Changing a minibinder's interface with a plant hydrolase domain

The target, an AB hydrolase-1 domain-containing protein from a flowering plant: MVKRKDLATAMNARIVGSGKETIVLAHGFGGDQSVWDKVLPDLAACHRVLLFDWCFSGAVKDPTLYDPVRYSSYDAFVEDLISILDEMKLTSTVFVGHSMSGMIGCIASVRRPDLFGRLVLVGPSPR

The starting binder, a miniprotein of 63 residues: MSARQKRRLYRRAVRYLPDLVPDEEGPDVMVLRGPRVTVTIVANGDEAAAERMALSVVERLRA

Predicted complex (target, then binder):
Amino acid sequence: MVKRKDLATAMNARIVGSGKETIVLAHGFGGDQSVWDKVLPDLAACHRVLLFDWCFSGAVKDPTLYDPVRYSSYDAFVEDLISILDEMKLTSTVFVGHSMSGMIGCIASVRRPDLFGRLVLVGPSPR
Amino acid sequence: MSARQKRRLYRRAVRYLPDLVPDEEGPDVMVLRGPRVTVTIVANGDEAAAERMALSVVERLRA
């Protein structure tokens, strides 16, 4: 089994702001963390906010991180999310998932209930 | 549109988290409570507005 070391760095994970509870912002399909730019200053004024880019994102520099076979189900995304939260030692987070990331959060919370206190599922665009 | 999105998201969430119980419902929002986690569903026809609403909900509920 190949361990995915330093995944937080590879997926451009960053924490901004300070506060008692951490908000995790997970962008949806086809995007990157910049989708949160307009709300980040207000959130970070009173909270710790974790942002990252999923491996499929054009903002992720290492193209070998995204394997379409591995990411054919939510399981690989869930594994990556859990890895980032563990690397950064985060627990009881407020997870905000847009589109596909909402279900990734639900699945991750079943596997690791210690990592999530609240999930916010933001509906996908009506494709 | 938002009612259909809420129902779809609710059914998908309950599939993974079957102990969720509906607690509150508004036109664009549904709150589900479970033994270990609270799930808030935000559904809106305008995706950018839905994101802003979701974060506003997070802010208010954290008080």

The binder's third strand pairs, backbone to backbone, with the target from Gly117 to Gly123. Its first helix rests against target Tyr74, Met103, Cys106 and Ile107, and its second against target Ile23, Val39, Leu43 and His47. All structures and binding outcomes here are computer predictions, not measurements.

Each trial is compared with the parent, the best design so far. Changed residues belong to the binder, and the residues they touch belong to the target.

1. Glu51Phe changes a glutamate in the second helix that only grazes Val35. The variant is expected to be a stronger binder and becomes the parent. Phe51 packs against Val35, Trp36, His98 and Val122, although binder Leu55 loses Val39. An aromatic ring probably fills this largely nonpolar pocket better than a carboxylate can.

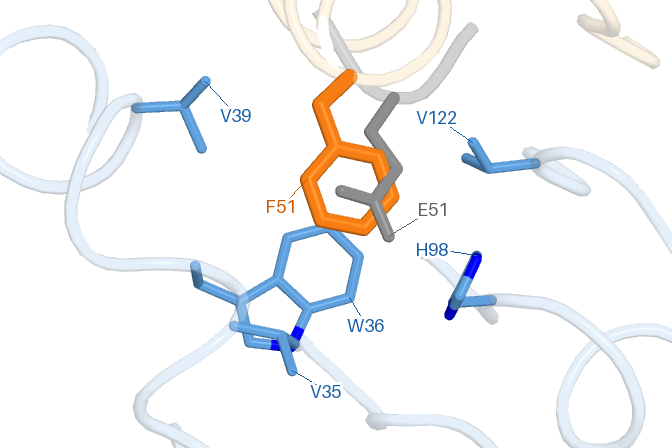
Glu51Phe beside target Val35, Trp36, His98 and Val122, with the old side chain gray, the new one orange and target residues blue. These views use one predicted model apiece and draw its polar contacts as dashes; only those that persist from model to model count as bonds in the text.

2. Ala50Ser + Arg62Leu changes two second-helix positions: Ala50 brushes Val122, and Arg62 lies against Cys46 and His47. The pair is predicted to be beneficial and is carried forward. Ser50 still only brushes Val122, while Leu62 nestles among Glu21, Ile23, His47 and Val94. Binder Leu55 regains Val39, and binder Leu61 gains a backbone hydrogen bond to Arg118. Leucine's nonpolar packing is a plausible cause, though neither change is tested alone.

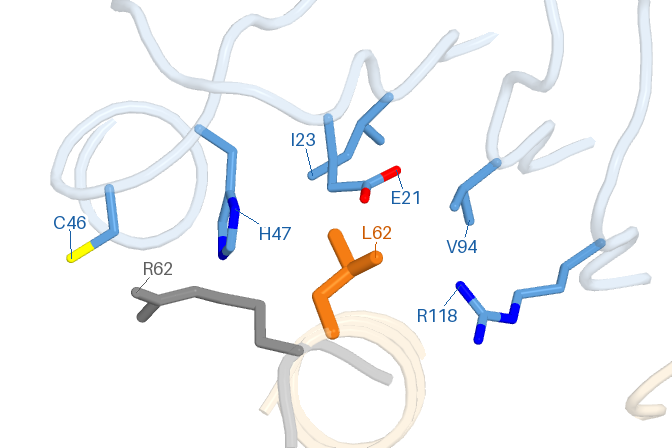
Arg62Leu among target Glu21, Ile23, Cys46, His47 and Val94.

3. Ala48Glu places a charge at a second-helix position with no lasting target contact. It scores far below the parent. Glu48 forms a salt bridge with Lys38, while binder Arg12 loses a hydrogen bond to the Arg127 backbone. Exposed salt bridges often gain little over hydration, but these contacts hardly explain so large a drop.

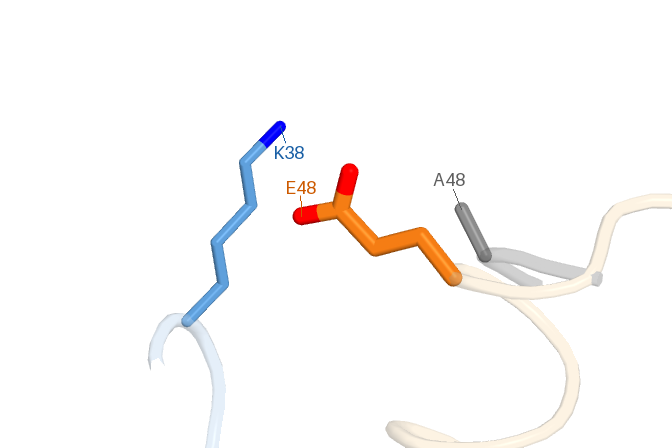
Ala48Glu near target Lys38.

4. Val37Ser + Val58Trp replaces a loop valine touching Arg118 and Leu119 and a second-helix valine touching Ile23 and Leu43. The pair is predicted to be severely damaging. The model cannot place the binder reliably, so new contacts are unknown. Serine may give up useful packing, or tryptophan may not fit.

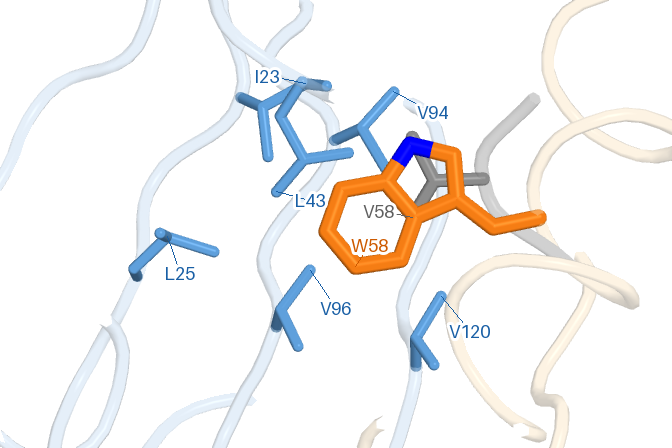
Val58Trp with target Ile23, Leu25, Leu43, Val94, Val96 and Val120.

5. Gln5Arg + Ala13Gly alters the first helix, where Gln5 rests on Pro124 and Ala13 lightly touches Met103, Cys106 and Leu121. The result is expected to be a much weaker binder. Neither new residue holds a target contact, and glycine's flexibility may also loosen the helix.

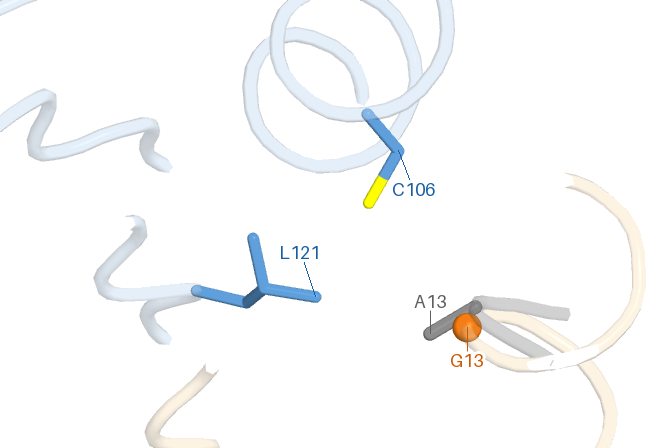
Ala13Gly beside target Cys106 and Leu121.

6. Tyr16His + Ala54Ile changes a first-helix tyrosine lying on Met103 and Ile107 and a second-helix alanine skimming Val96, Val120 and Val122. This variant scores below the parent. Ile54 packs on Val122, but His16 keeps only Ile107, and binder Arg12 loses its bond to Arg127. The smaller, more polar ring may cover this nonpolar patch less well.

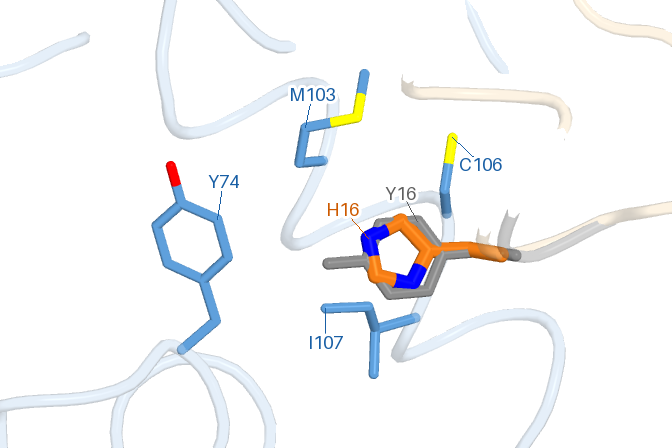
Tyr16His near target Tyr74, Met103, Cys106 and Ile107.

7. Leu17Phe + Leu61Phe enlarges a loop leucine touching Cys106 and Val110 and a second-helix leucine that packs and hydrogen-bonds with Arg118. The pair is predicted to be strongly deleterious. Phe17 adds Ser109 and Leu119, binder Tyr16 reaches Val110, and Phe61 adds Val120. However, the backbone bond to Arg118 disappears, binder Val37 loses Arg118, and binder Leu62 loses Val94. The extra bulk may push neighbors out of place.

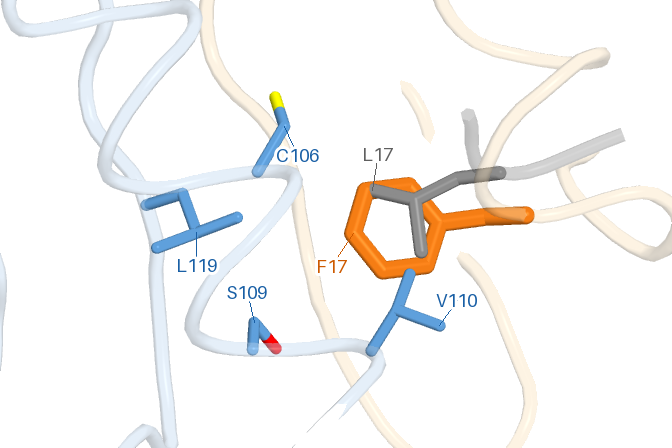
Leu17Phe against target Cys106, Ser109, Val110 and Leu119.

8. Ile41Met + Leu62Gln changes a third-strand residue resting on Leu121 and the leucine among Glu21, Ile23, His47 and Val94. The variant falls far below the parent. Met41 keeps Leu121. Gln62 hydrogen-bonds to His47 but leaves its other partners, and binder Leu55 loses Val39. A polar bond seems a poor trade for nonpolar packing, though methionine may also suit the strand less well.

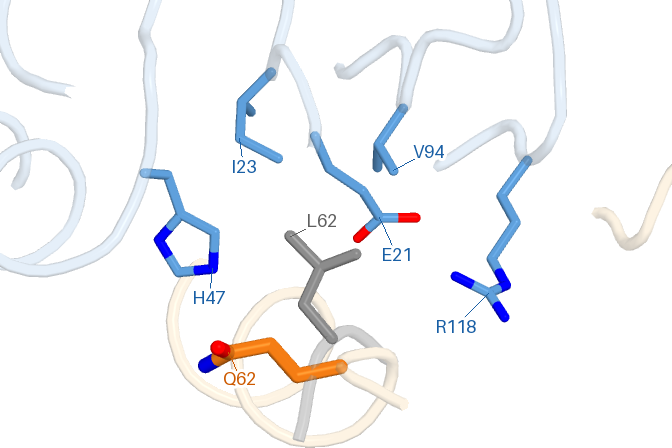
Leu62Gln among target Glu21, Ile23, His47 and Val94.

9. Val39Trp + Ala54Phe puts aromatic rings in place of a third-strand valine on Leu119 and Leu121 and the alanine near Val96, Val120 and Val122. A much weaker binder is expected. No trustworthy bound arrangement emerges, perhaps because one or both rings overfill the interface.

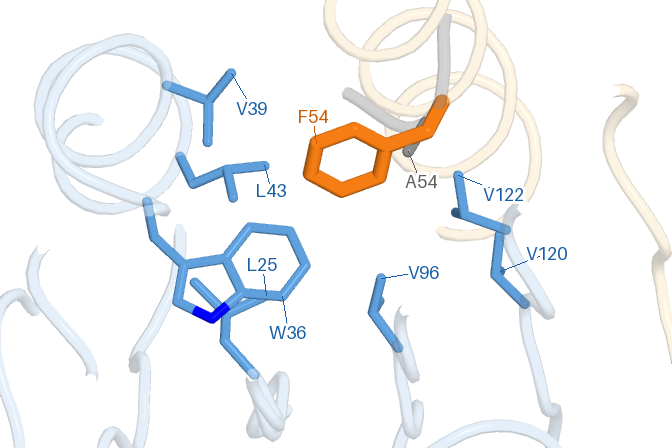
Ala54Phe with target Trp36, Val39, Val96, Val120 and Val122.

10. Leu17Val + Leu61Pro replaces the leucine on Cys106 and Val110 and the one on Arg118. The pair is predicted to be damaging. Val17 retains both partners, but Pro61 scarcely reaches Arg118, whose backbone bond passes to binder Val58. Binder Leu62 loses Glu21 and Ile23, and binder Leu55 loses Val39. Proline probably distorts the end of the helix.

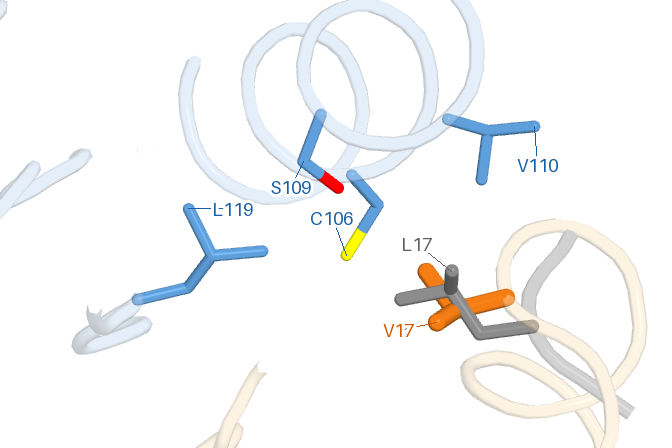
Leu17Val beside target Cys106, Ser109, Val110 and Leu119.

11. Leu17Ser + Ser50Asp changes the leucine on Cys106 and Val110 and the serine brushing Val122. It scores well below the parent. Ser17 only skims Cys106, Ser109 and Val110, and Asp50 only skims Val122 and Gly123. Binder Leu55 loses Val39, and binder Leu61 loses its bond to Arg118. Lost nonpolar cover and a charge beside valine could both contribute.

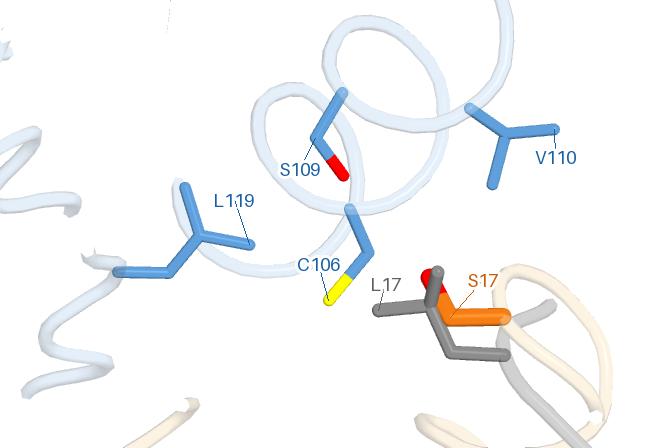
Leu17Ser near target Cys106, Ser109, Val110 and Leu119.

12. Glu47Arg reverses the charge of a second-helix residue hydrogen-bonded to His98. The change is predicted to be neutral, and the parent stays. Arg47 packs against His98 instead, suggesting that neither the charge nor that hydrogen bond is decisive.

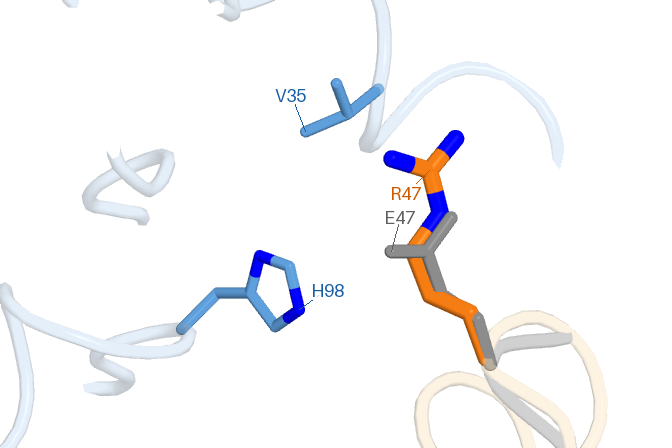
Glu47Arg beside target Val35 and His98.

13. Arg8Asn + Leu62Glu changes a first-helix arginine grazing Ser125 and Pro126 and the leucine among Glu21, Ile23, His47 and Val94. The pair is predicted to be highly deleterious. Asn8 makes no steady contact. Glu62 hydrogen-bonds to His47 but sits near the like charge of Glu21, and binder Leu61 loses its bond to Arg118. Repulsion may compound the lost packing.

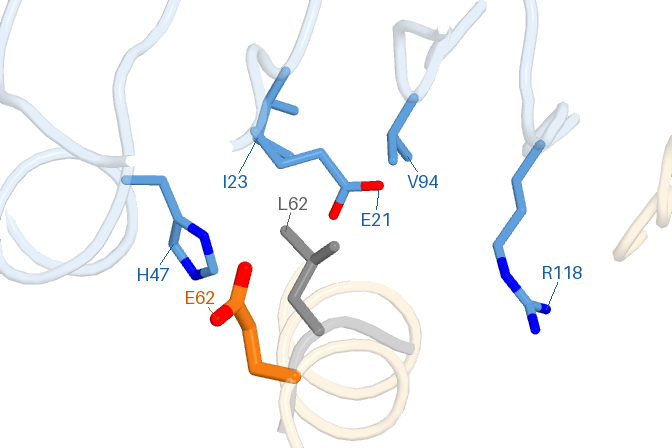
Leu62Glu among target Glu21, Ile23, His47 and Val94.

14. Arg36Tyr + Phe51Leu replaces a loop arginine lightly touching Pro113, Phe116 and Gly117 and the ring against Val35, Trp36, His98 and Val122. The variant is expected to be a weaker binder. Tyr36 settles on Pro113 and binder Glu47 on His98, but Leu51 keeps only Trp36 and His98. Leucine probably underfills the pocket.

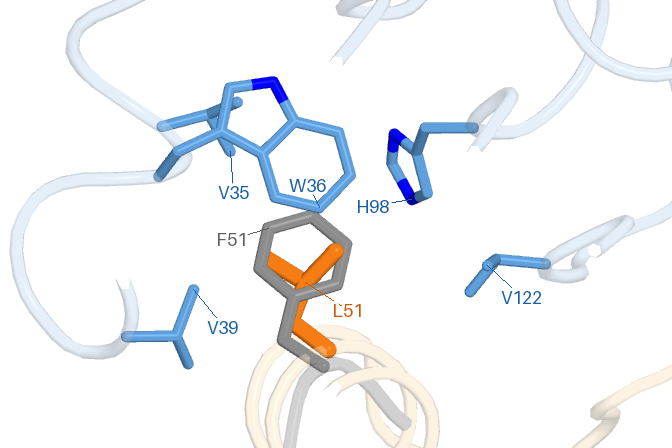
Phe51Leu with target Val35, Trp36, His98 and Val122.

15. Ser50Asn + Phe51Glu changes the serine near Val122 and restores the starting residue in place of the ring on Val35, Trp36, His98 and Val122. This scores far below the parent. Asn50 just brushes Val122 and Gly123, and Glu51 just brushes Val35 and Val39. The vacated pocket is a likely cause, in keeping with trial 1.

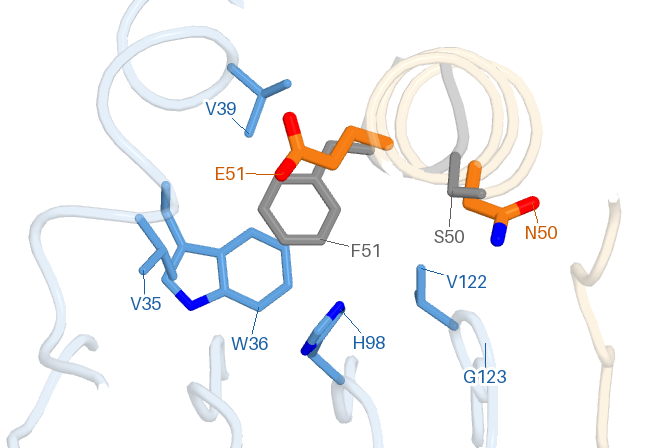
Ser50Asn + Phe51Glu near target Val35, Trp36, His98, Val122 and Gly123.

16. Val39Ser + Phe51Ile replaces the strand valine on Leu119 and Leu121 and the same pocket-filling phenylalanine. The pair is predicted to be very damaging. Ser39 makes a backbone hydrogen bond with Leu119 but loses the packing, Ile51 rests only on Trp36 and Val39, and binder Leu61 loses its bond to Arg118. Thinner nonpolar contact at both sites may be responsible.

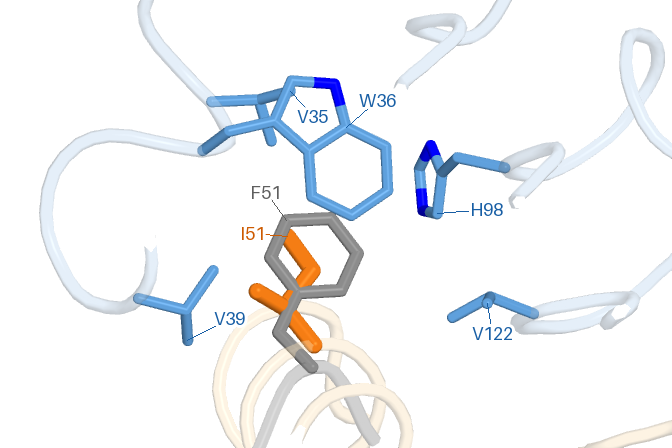
Phe51Ile with target Val35, Trp36, Val39, His98 and Val122.

17. Ala13Phe enlarges the first-helix alanine that lightly touches Met103, Cys106 and Leu121. It is predicted to be deleterious. Phe13 packs on all of these and on Pro124, yet binder Arg12 loses its bond to Arg127. The ring may shift the helix, a reminder that more contact need not mean a better fit.

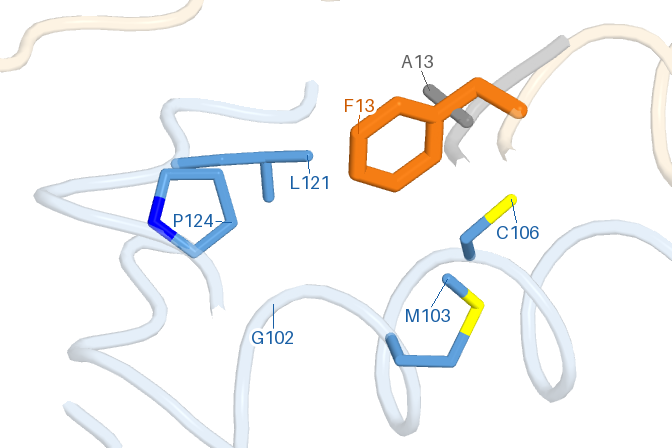
Ala13Phe among target Met103, Cys106, Leu121 and Pro124.

18. Gln5Ile + Gly45Pro changes the first-helix glutamine on Pro124 and a loop glycine with no steady target contact. The variant scores above the parent and replaces it. Ile5 still packs on Pro124, and Pro45 grazes Ser125 and Pro126. Isoleucine may suit the nonpolar target ring better, and proline may stiffen the binder's loop, but their effects cannot be separated.

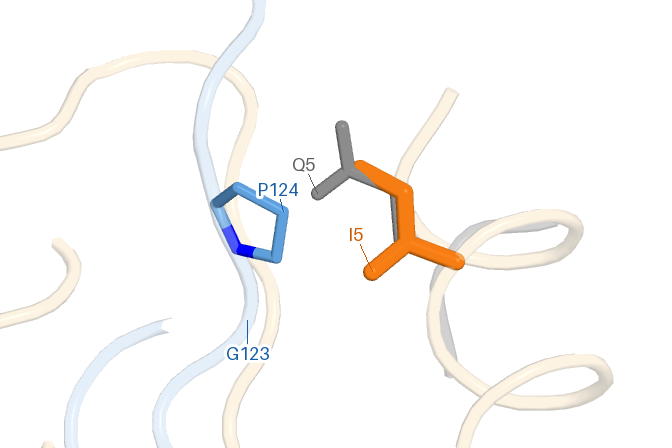
Gln5Ile beside target Gly123 and Pro124.

The best design carries Gln5Ile + Gly45Pro + Ala50Ser + Glu51Phe + Arg62Leu. Its interface is modelled with confidence, and it is expected to be a much stronger binder than the starting design.

Its sequence: MSARIKRRLYRRAVRYLPDLVPDEEGPDVMVLRGPRVTVTIVANPDEAASFRMALSVVERLLA

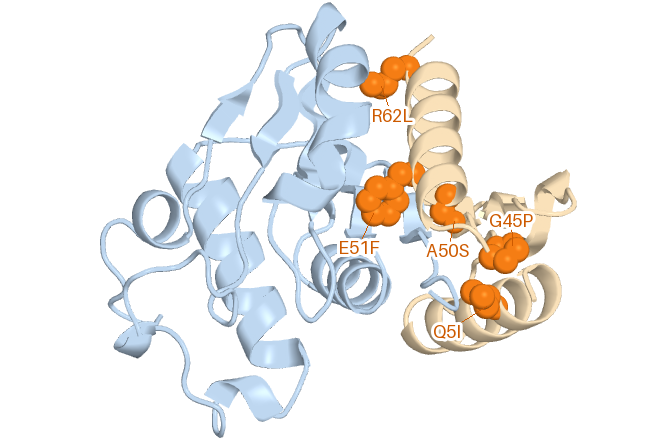
The final complex, with the target pale blue, the binder pale orange and side chains that differ from the start as orange spheres.

The predictions favor a paired strand flanked by well-fitted nonpolar side chains. Binder Thr38, Thr40 and Val42 supply the backbone hydrogen bonds, while binder Val37, Val39 and Ile41 cover target Leu119 and Leu121. The clearest preference is for phenylalanine at binder position 51, against target Val35, Trp36, His98 and Val122.

Other preferences rest on paired changes and are less certain. On the binder, they favor leucine at 17, 61 and 62, valine at 58, tyrosine at 16, and isoleucine at 5 together with proline at 45. Binder Arg12 retains its hydrogen bond to target Tyr74, and binder position 47 tolerates either charge.

The predictions argue against phenylalanine at binder position 13 and glutamate at 48, despite the contacts they add. More tentatively, they disfavor bulky rings at 17, 39, 54, 58 and 61, glycine or proline at helical positions 13 and 61, and polar replacements for the nonpolar anchors, especially an acid beside target Glu21.